# Substitutions in a minibinder for a heme NO-binding domain

The target is a heme NO-binding domain-containing protein from Haliscomenobacter sp.

Target sequence: MKGIIFTHFFEMVETEFGDETVEILIDSTETSTKGVYTSAGNYPPQDIFNLVTSLSQISQLPQAALYRHFGKYLFAGLYSNYSIFPPKALKNSFSFLDSLNDYIHSDVYKLYPDAELPHFSTQYRDEQKMVLVYQSNRRMSDLAFGLIEGCLAHFGEKASIEVEFLKEDGSEVLFTIKLNSGEN

Starting binder sequence: MDENMTPIEQFVARNKARFAALSPEEKAERLRRIAEIRERVRLGREERDALSGPEKRAAYAAW

This is the structural model for those sequences.
């Protein structure tokens, strides 16, 4: 897992939970680095799982809620660098989500040949509805849900999001996104 | 009233109260560590913002 995920996570915790919480989290969580991450570094995914587990324990918030909250925060960070996306991907949430897999898989294997990447595939799309499948061995579908929520909020779009686990272990999850249109 | 606070805000308020109850020596050590962590988070943002477009794209993909 690239260090940029951890630098965003600690920035989120500092901003929304307070810098005192960052200190408690580093002291109470077993990680490969004791809370020291560089964005370009490569680190065990277990570090993020341990950090979220500890944050859940000390805050008494569910892990699913923390992952969704982080997904919204990570979207804002990702989108703030819009120059990494073509203009057509920036039109609306469905255009962004539809092109997300291409951006994830673009030059990644040239830079990081051993990378484990989430996969997003569009199963269906029209102007009001999108069906998107998330696949990953890291089983972070709550983070994916939060990214979708952050995307919708960014474009000022209101939608319902339905979740179906295609595999019980959470490695394959179907999202059905329906825009709340007032045209009826 | 404080009952209108989100769960995160309630947690932050409890941590601030816990900090206020520390001895002067304990507060000084915690403030020193907090200052180091704040600087680390700031440097992490600067390093992230200095990444090239391809490096950023690849780094975000590895979650």
């Amino acid at each position: 897992m690239k260090g940029i995920i951890f630098t965003h996570f600690f920035e989120m915790v500092e901003t929304e939970f307070g810098d005192e919480t960052v200190e408690i989290l580093i002291d109470s969580t077993e990680t490969s680095t004791k809370g020291v991450y560089t964005s370009a570094g490569n680190y065990p995914p277990q570090d993020i799982f341990n950090l979220v587990t500890s944050l859940s324990q000390i805050s008494q918030l569910p892990q699913a809620a923390l992952y969704r909250h982080f997904g919204k925060y990570l979207f804002a960070g990702l989108y703030s660098n819009y120059s990494i996306f073509p203009p057509k991907a920036l039109k609306n949430s469905f255009s962004f989500l539809d092109s997300l897999n291409d951006y994830i898989h673009s030059d990644v294997y040239k830079l990081y040949p051993d990378a484990e990447l989430p996969h997003f595939s569009t199963q269906y799309r029209d102007e009001q509805k999108m069906v998107l499948v998330y696949q990953s061995n890291r089983r972070m579908s709550d983070l994916a849900f939060g990214l979708i929520e952050g995307c919708l909020a960014h474009f000022g779009e209101k939608a319902s999001i339905e979740v179906e686990f295609l595999k019980e272990d959470g490695s394959e999850v179907l999202f059905t996104i329906k825009l709340n249109s007032g045209e009826n | 009233m404080d009952e209108n606070m989100t769960p995160i805000e309630q947690f932050v308020a409890r941590n601030k109260a816990r900090f206020a109850a520390l001895s002067p020596e304990e507060k000084a050590e915690r403030l020193r560590r907090i200052a180091e962590i704040r600087e680390r988070v700031r440097l992490g943002r600067e390093e992230r913002d200095a990444l090239s477009g391809p490096e950023k794209r690849a780094a975000y993909a590895a979650w």

Every structure and binding outcome we discuss is a computational prediction, not a measurement.

## 1. V41T and R48G

We begin with V41T and R48G, which leave predicted binding about level with the parent, our best design so far. In the binder's second helix, T41 still touches target E11 but leaves E14. Glycine gives up the arginine's hydrogen bond to target H8 and salt bridge to E11, though a new backbone hydrogen bond from binder G44 to target S39 may compensate. We keep the parent.

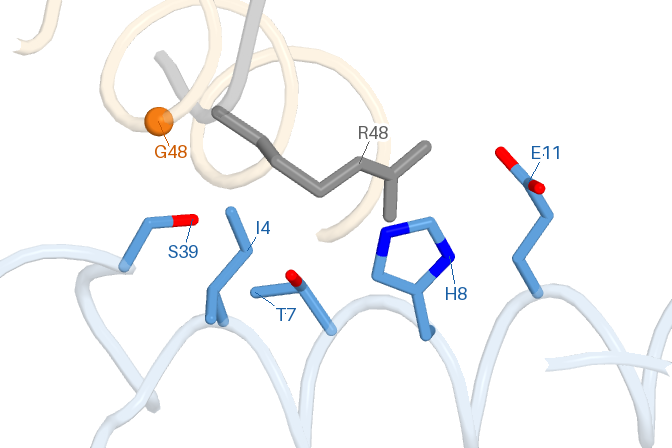
R48G near target I4, H8, E11 and S39, with the old side chain gray, the new residue orange and target residues blue, as in all close-ups. Dashes in these pictures mark polar contacts in a single prediction; only those that persist from model to model count as bonds in the text.

## 2. R45N and G53L

Pairing R45N with G53L makes no real predicted difference, so neither is kept. The second-helix arginine's salt bridges to target E11 and E14 give way to a hydrogen bond with E11, while the new loop leucine reaches target N81. These effects may offset each other.

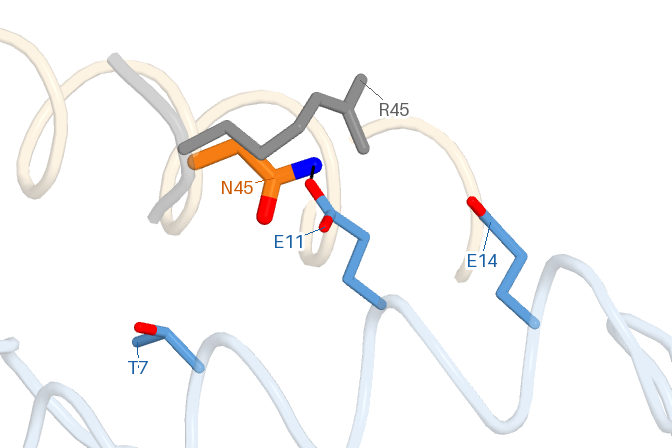
R45N beside target T7, E11 and E14.

## 3. R40N

With R40N, predicted binding holds steady and the parent stays. The arginine only grazes target I26 and the K34–V36 loop, and asparagine only brushes V36, so there is probably little to lose here.

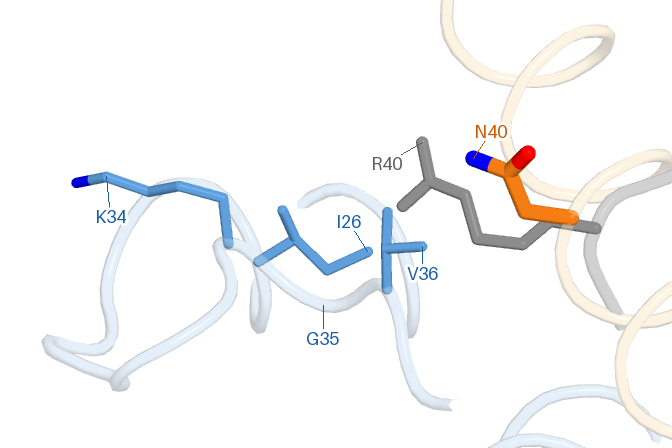
R40N with target I26, K34, G35 and V36.

## 4. A58R

A58R, in the binder's third helix, brings neither a predicted gain nor a loss and is set aside. Alanine rests against target V108, L111 and Y112. Arginine keeps V108 and L111, but forms no salt bridge to make use of its charge.

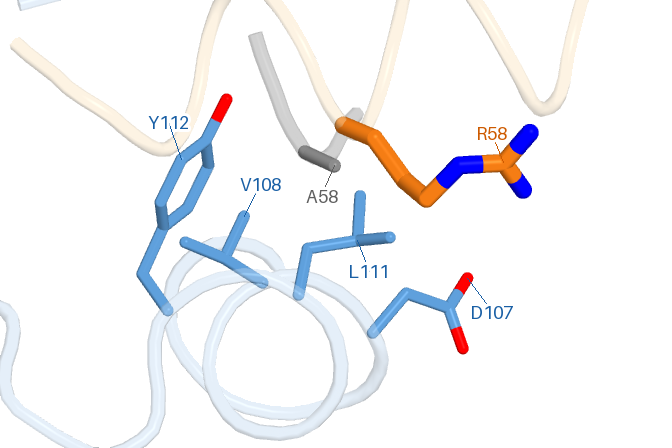
A58R among target D107, V108, L111 and Y112.

## 5. F11Y and V41I

Together, F11Y and V41I give a predicted gain, and this candidate becomes the parent. In the first helix, tyrosine preserves the ring's packing against target F17, T21, I58 and S59 and adds a hydrogen bond to T21. The larger isoleucine extends beyond target E11 and E14 to the hydrophobic F10 and V22. Either substitution could be responsible.

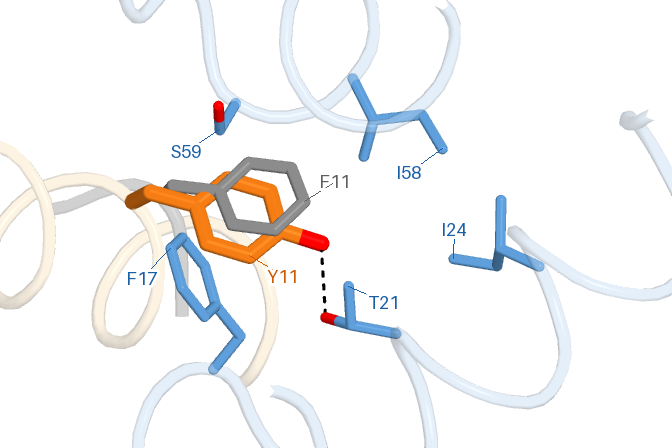
F11Y with target F17, T21, I58 and S59.

## 6. R33Y and I34P

Next come R33Y and I34P, with a large predicted loss that rules them out. In the parent, R33 forms salt bridges with target E23 and D27, and I34 lies against target D19 and E20. The candidate cannot be placed reliably on the target. Proline may disrupt the second helix, since it lacks the backbone NH for helical hydrogen bonding, but we cannot clear the tyrosine.

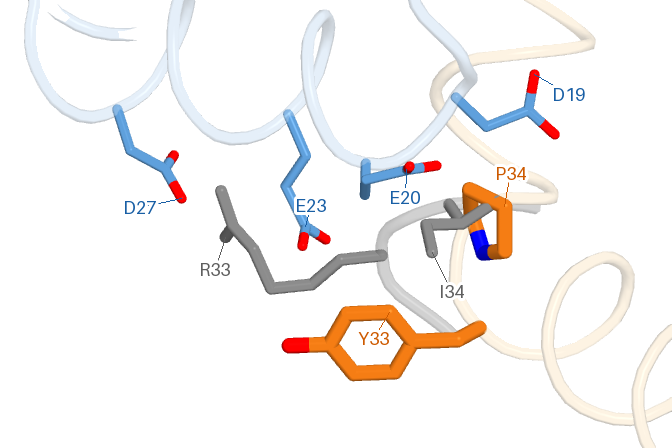
R33Y and I34P with target D19, E20, E23 and D27.

## 7. R48M and A59K

Predicted binding is far weaker with R48M and A59K, and we discard both. No trustworthy bound arrangement emerges. Methionine cannot reproduce the arginine's polar bonds to target H8 and E11, although glycine was tolerated here in candidate 1. That casts some suspicion on the lysine, which brings bulk and positive charge to where alanine nestles against target K2 and I4.

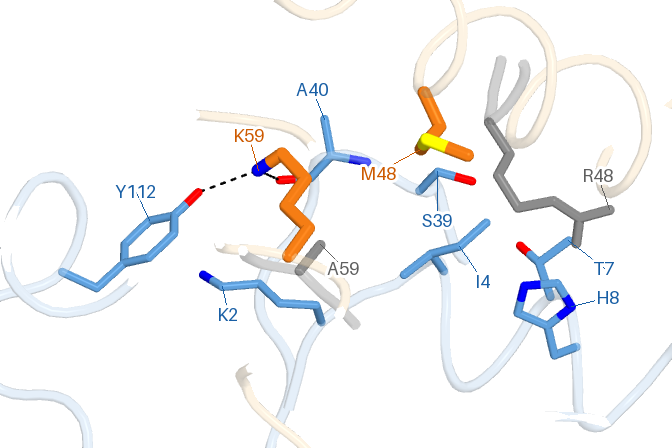
R48M and A59K near target K2, I4, H8 and S39.

## 8. R33I

R33I leaves predicted binding essentially unchanged and is not adopted. Isoleucine still leans on target E23, without the salt bridges to E23 and D27. Those bridges look dispensable, which points toward proline as the trouble in candidate 6.

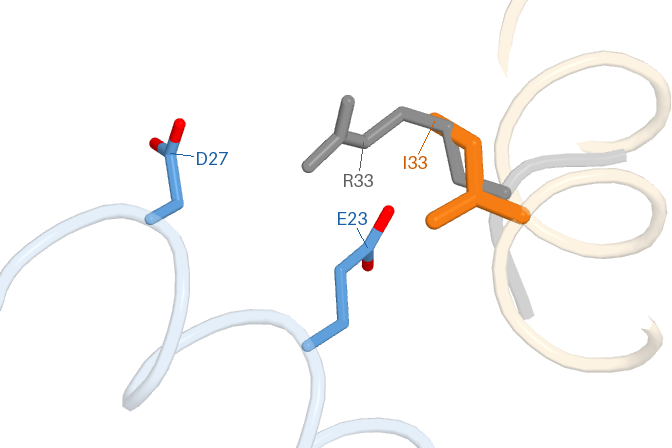
R33I beside target E23 and D27.

## 9. R57N

For R57N the prediction is a tie, so the parent stands. This third-helix position loses its salt bridge to target D107, but asparagine hydrogen-bonds to target N81 and touches I84 and Y103. One set of polar contacts apparently substitutes for another.

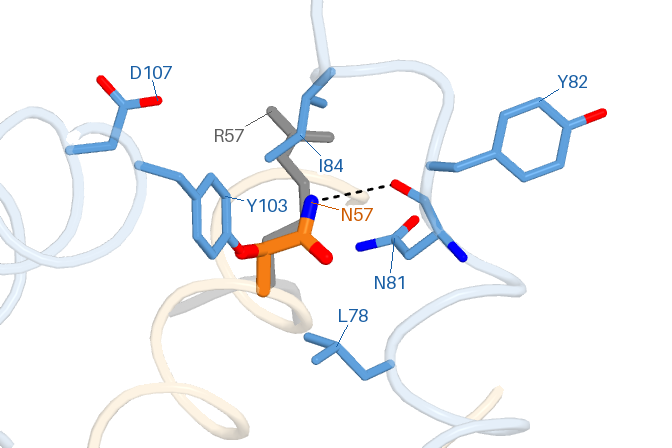
R57N with target N81, Y82, I84, Y103 and D107.

## 10. Y11E and A59T

Combining Y11E and A59T produces a large predicted loss, and neither goes forward. The binder's placement is too uncertain to read new contacts. Glutamate replaces a ring packed against target F17 and I58 with a charge, while branched threonine may crowd target K2 and I4. Either could do the damage.

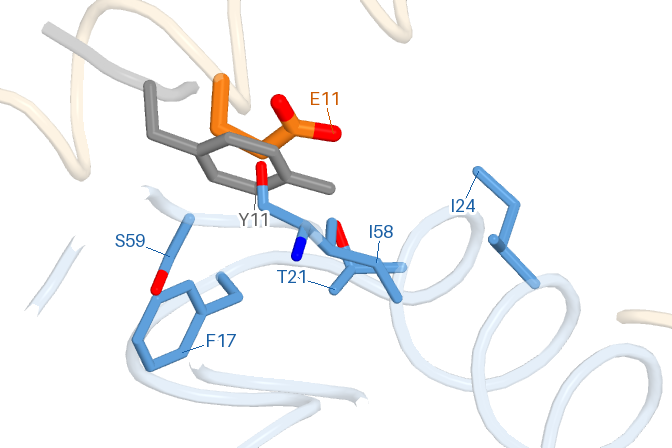
Y11E with target F17, T21, I58 and S59.

## 11. R48K

R48K weakens predicted binding, so arginine stays. Lysine keeps the salt bridge to target E11 but loses H8 and S39, and neighbouring binder E47 loses hydrogen bonds to target S39 and A40. Since glycine was tolerated in an earlier parent, alongside V41T, the cost may lie in this local disturbance more than in a strict need for arginine.

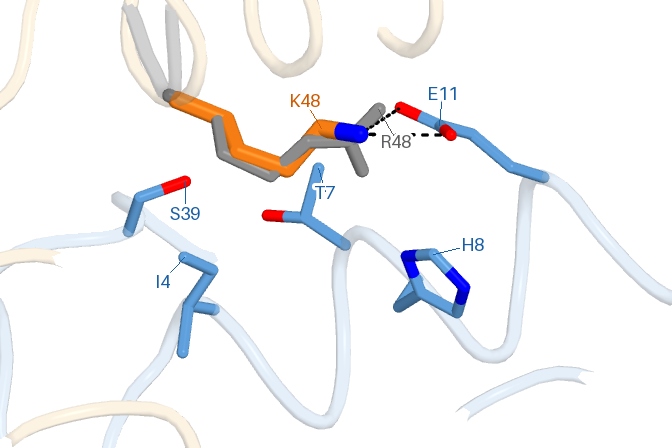
R48K near target I4, T7, H8, E11 and S39.

## 12. R38V and A61D

The pair R38V and A61D is neutral for predicted binding, and we move on without it. Valine still touches target D19 but cannot form the arginine's salt bridge. In the third helix, aspartate retains alanine's contact with target I104, reaches V108 and hydrogen-bonds to Y82, perhaps balancing that loss.

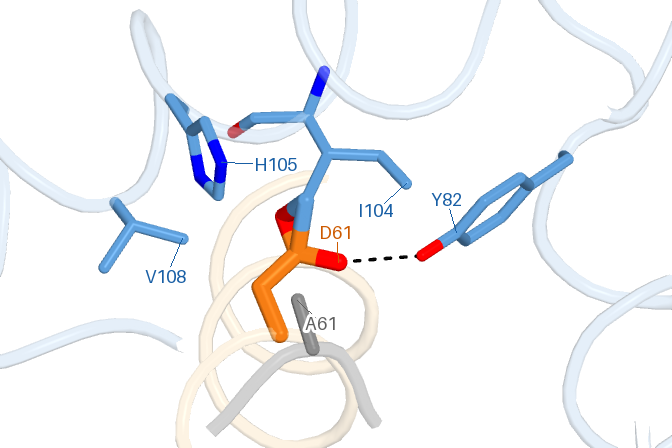
A61D among target Y82, I104, H105 and V108.

## 13. R30Q and R40Q

Predicted binding hardly moves with R30Q and R40Q, and the parent is retained. Q30 replaces a salt bridge to target E23 with a hydrogen bond, while position 40 stays on the fringe, near target V36. Neutral polar side chains seem sufficient at both.

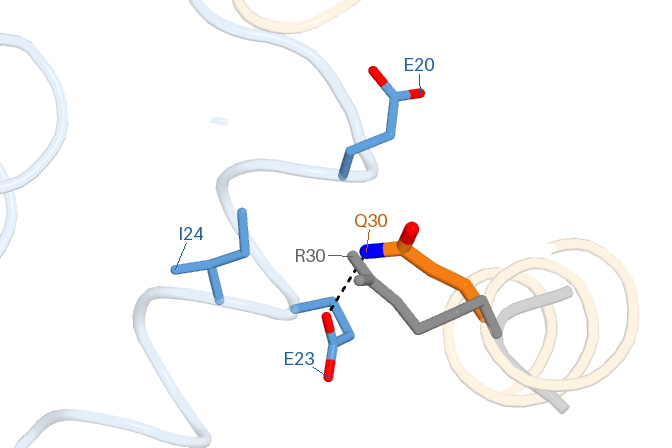
R30Q beside target E20, E23 and I24.

## 14. A62S

A62S strengthens predicted binding and gives us a new parent. At the end of the third helix, serine preserves alanine's contact with target K2 and its backbone hydrogen bond to target R138. It adds packing against target M1 and a hydrogen bond to the K2 backbone. The likely lesson is that a small hydroxyl can engage an available backbone partner with little added bulk.

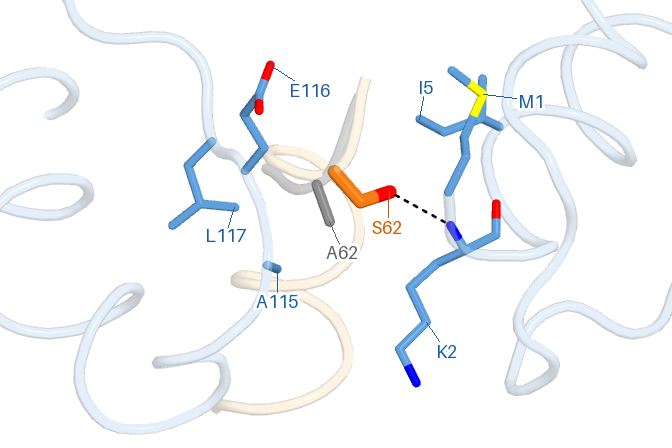
A62S near target M1, K2 and I5.

## 15. I8F

With I8F we see a large predicted loss, so we keep isoleucine, which fits against target F17 and H69. Phenylalanine holds on to F17 but leaves H69 for target E16 and L61. Binder P7 and V12 also lose their packing, suggesting that the bulky ring unseats the first helix.

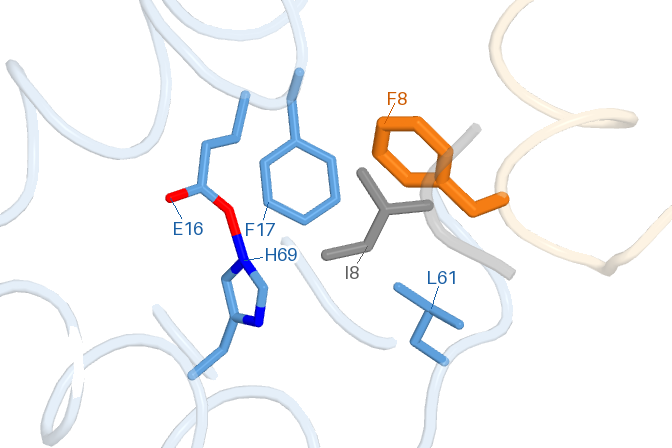
I8F with target E16, F17, L61 and H69.

## 16. V12I and E55Q

V12I with E55Q makes predicted binding weaker, and both are dropped. Position 12 touches target F17 either way, and position 55 remains peripheral, near target L111, so the direct contacts explain little. Elsewhere, binder I8 loses target H69, and binder K56 and R57 lose contacts with target I4 and Y82, hinting at a broader shift.

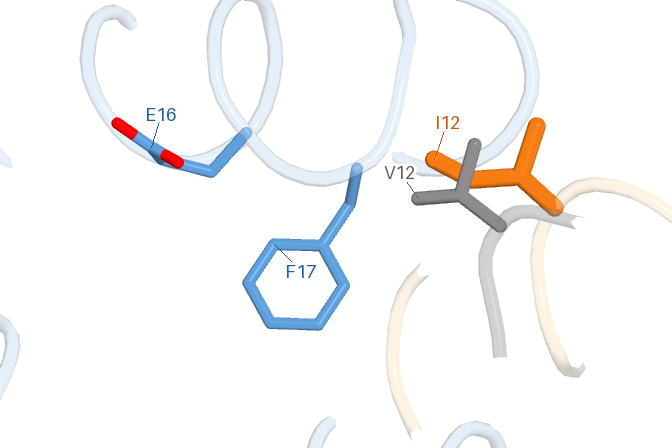
V12I beside target E16 and F17.

## 17. Y11F and S62A

Y11F and S62A return both positions to their starting residues, at a large predicted loss, so the parent remains. The ring keeps its packing but loses the hydrogen bond to target T21, and alanine gives up target M1 and K2. The drop exceeds the gain from serine alone, suggesting that the tyrosine hydroxyl contributes too.

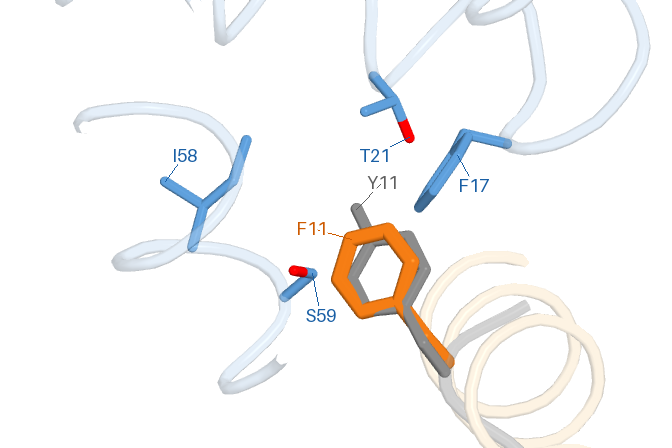
Y11F with target F17, T21, I58 and S59.

## 18. I37A and W63F

I37A and W63F yield a predicted gain and are carried forward. Alanine keeps target V22 and E23 but releases I26. The terminal phenylalanine retains target F120, L143 and L147, giving up tryptophan's contacts with I5, P118, Y134, M140 and A144. Meanwhile, binder R30 and R45 gain salt bridges to target E20 and E14, and binder Y60 hydrogen-bonds to target N81. Smaller side chains may let the binder settle better, though we cannot credit either alone.

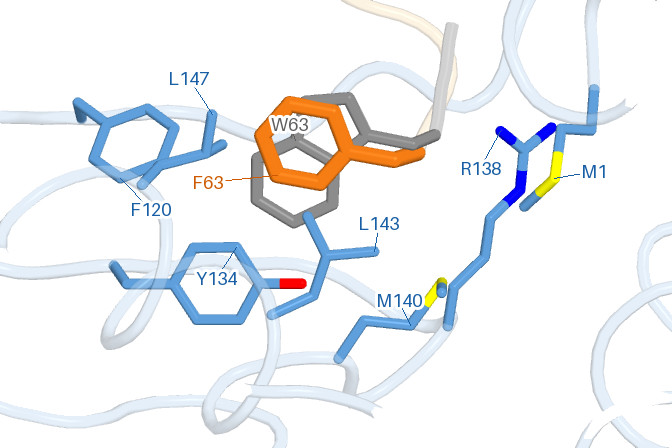
W63F among target F120, Y134, M140, L143 and L147.

## What this target wants

The best design overall is candidate 18, carrying F11Y, I37A, V41I, A62S and W63F. Its predicted binding is far stronger than the starting binder's, and its interface is modelled with confidence.

Final binder sequence: MDENMTPIEQYVARNKARFAALSPEEKAERLRRIAEARERIRLGREERDALSGPEKRAAYASF

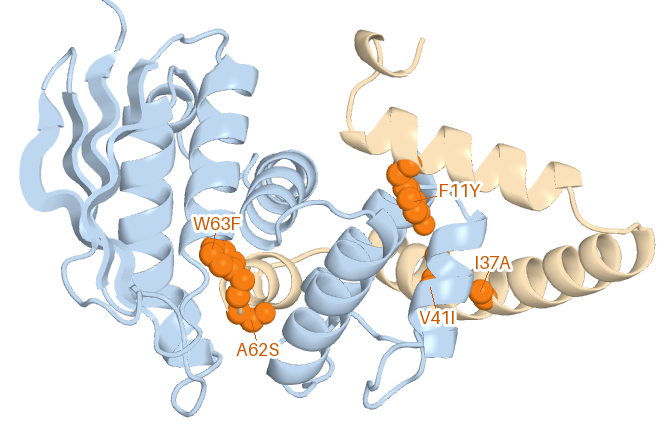
The final complex, with the target pale blue, the binder pale orange and side chains that differ from the start as orange spheres.

In the binder's first helix, the predictions favor a close fit around target F17: isoleucine at 8, valine at 12, and tyrosine at 11, with its hydroxyl reaching target T21.

Along the second helix, they favor keeping R48 against target H8 and E11, with hydrophobic I41 and small A37 near target V22, although those two were adopted only alongside other substitutions. The arginines at binder positions 30, 33, 38 and 45 face acidic residues, yet each proved replaceable in the candidates examined.

At the C-terminal end, they favor a small alanine at 59, serine at 62 for the target's K2 backbone, and an aromatic ring at 63 against target F120, L143 and L147, where phenylalanine suffices. Binder Y60 packs extensively between target I4, H8, L74 and L78, but was never varied.

The clearest things to avoid are phenylalanine at binder position 8 and lysine at 48. With less certainty, because they came in pairs, the predictions also argue against proline at 34, a charge at 11 and larger side chains at 59.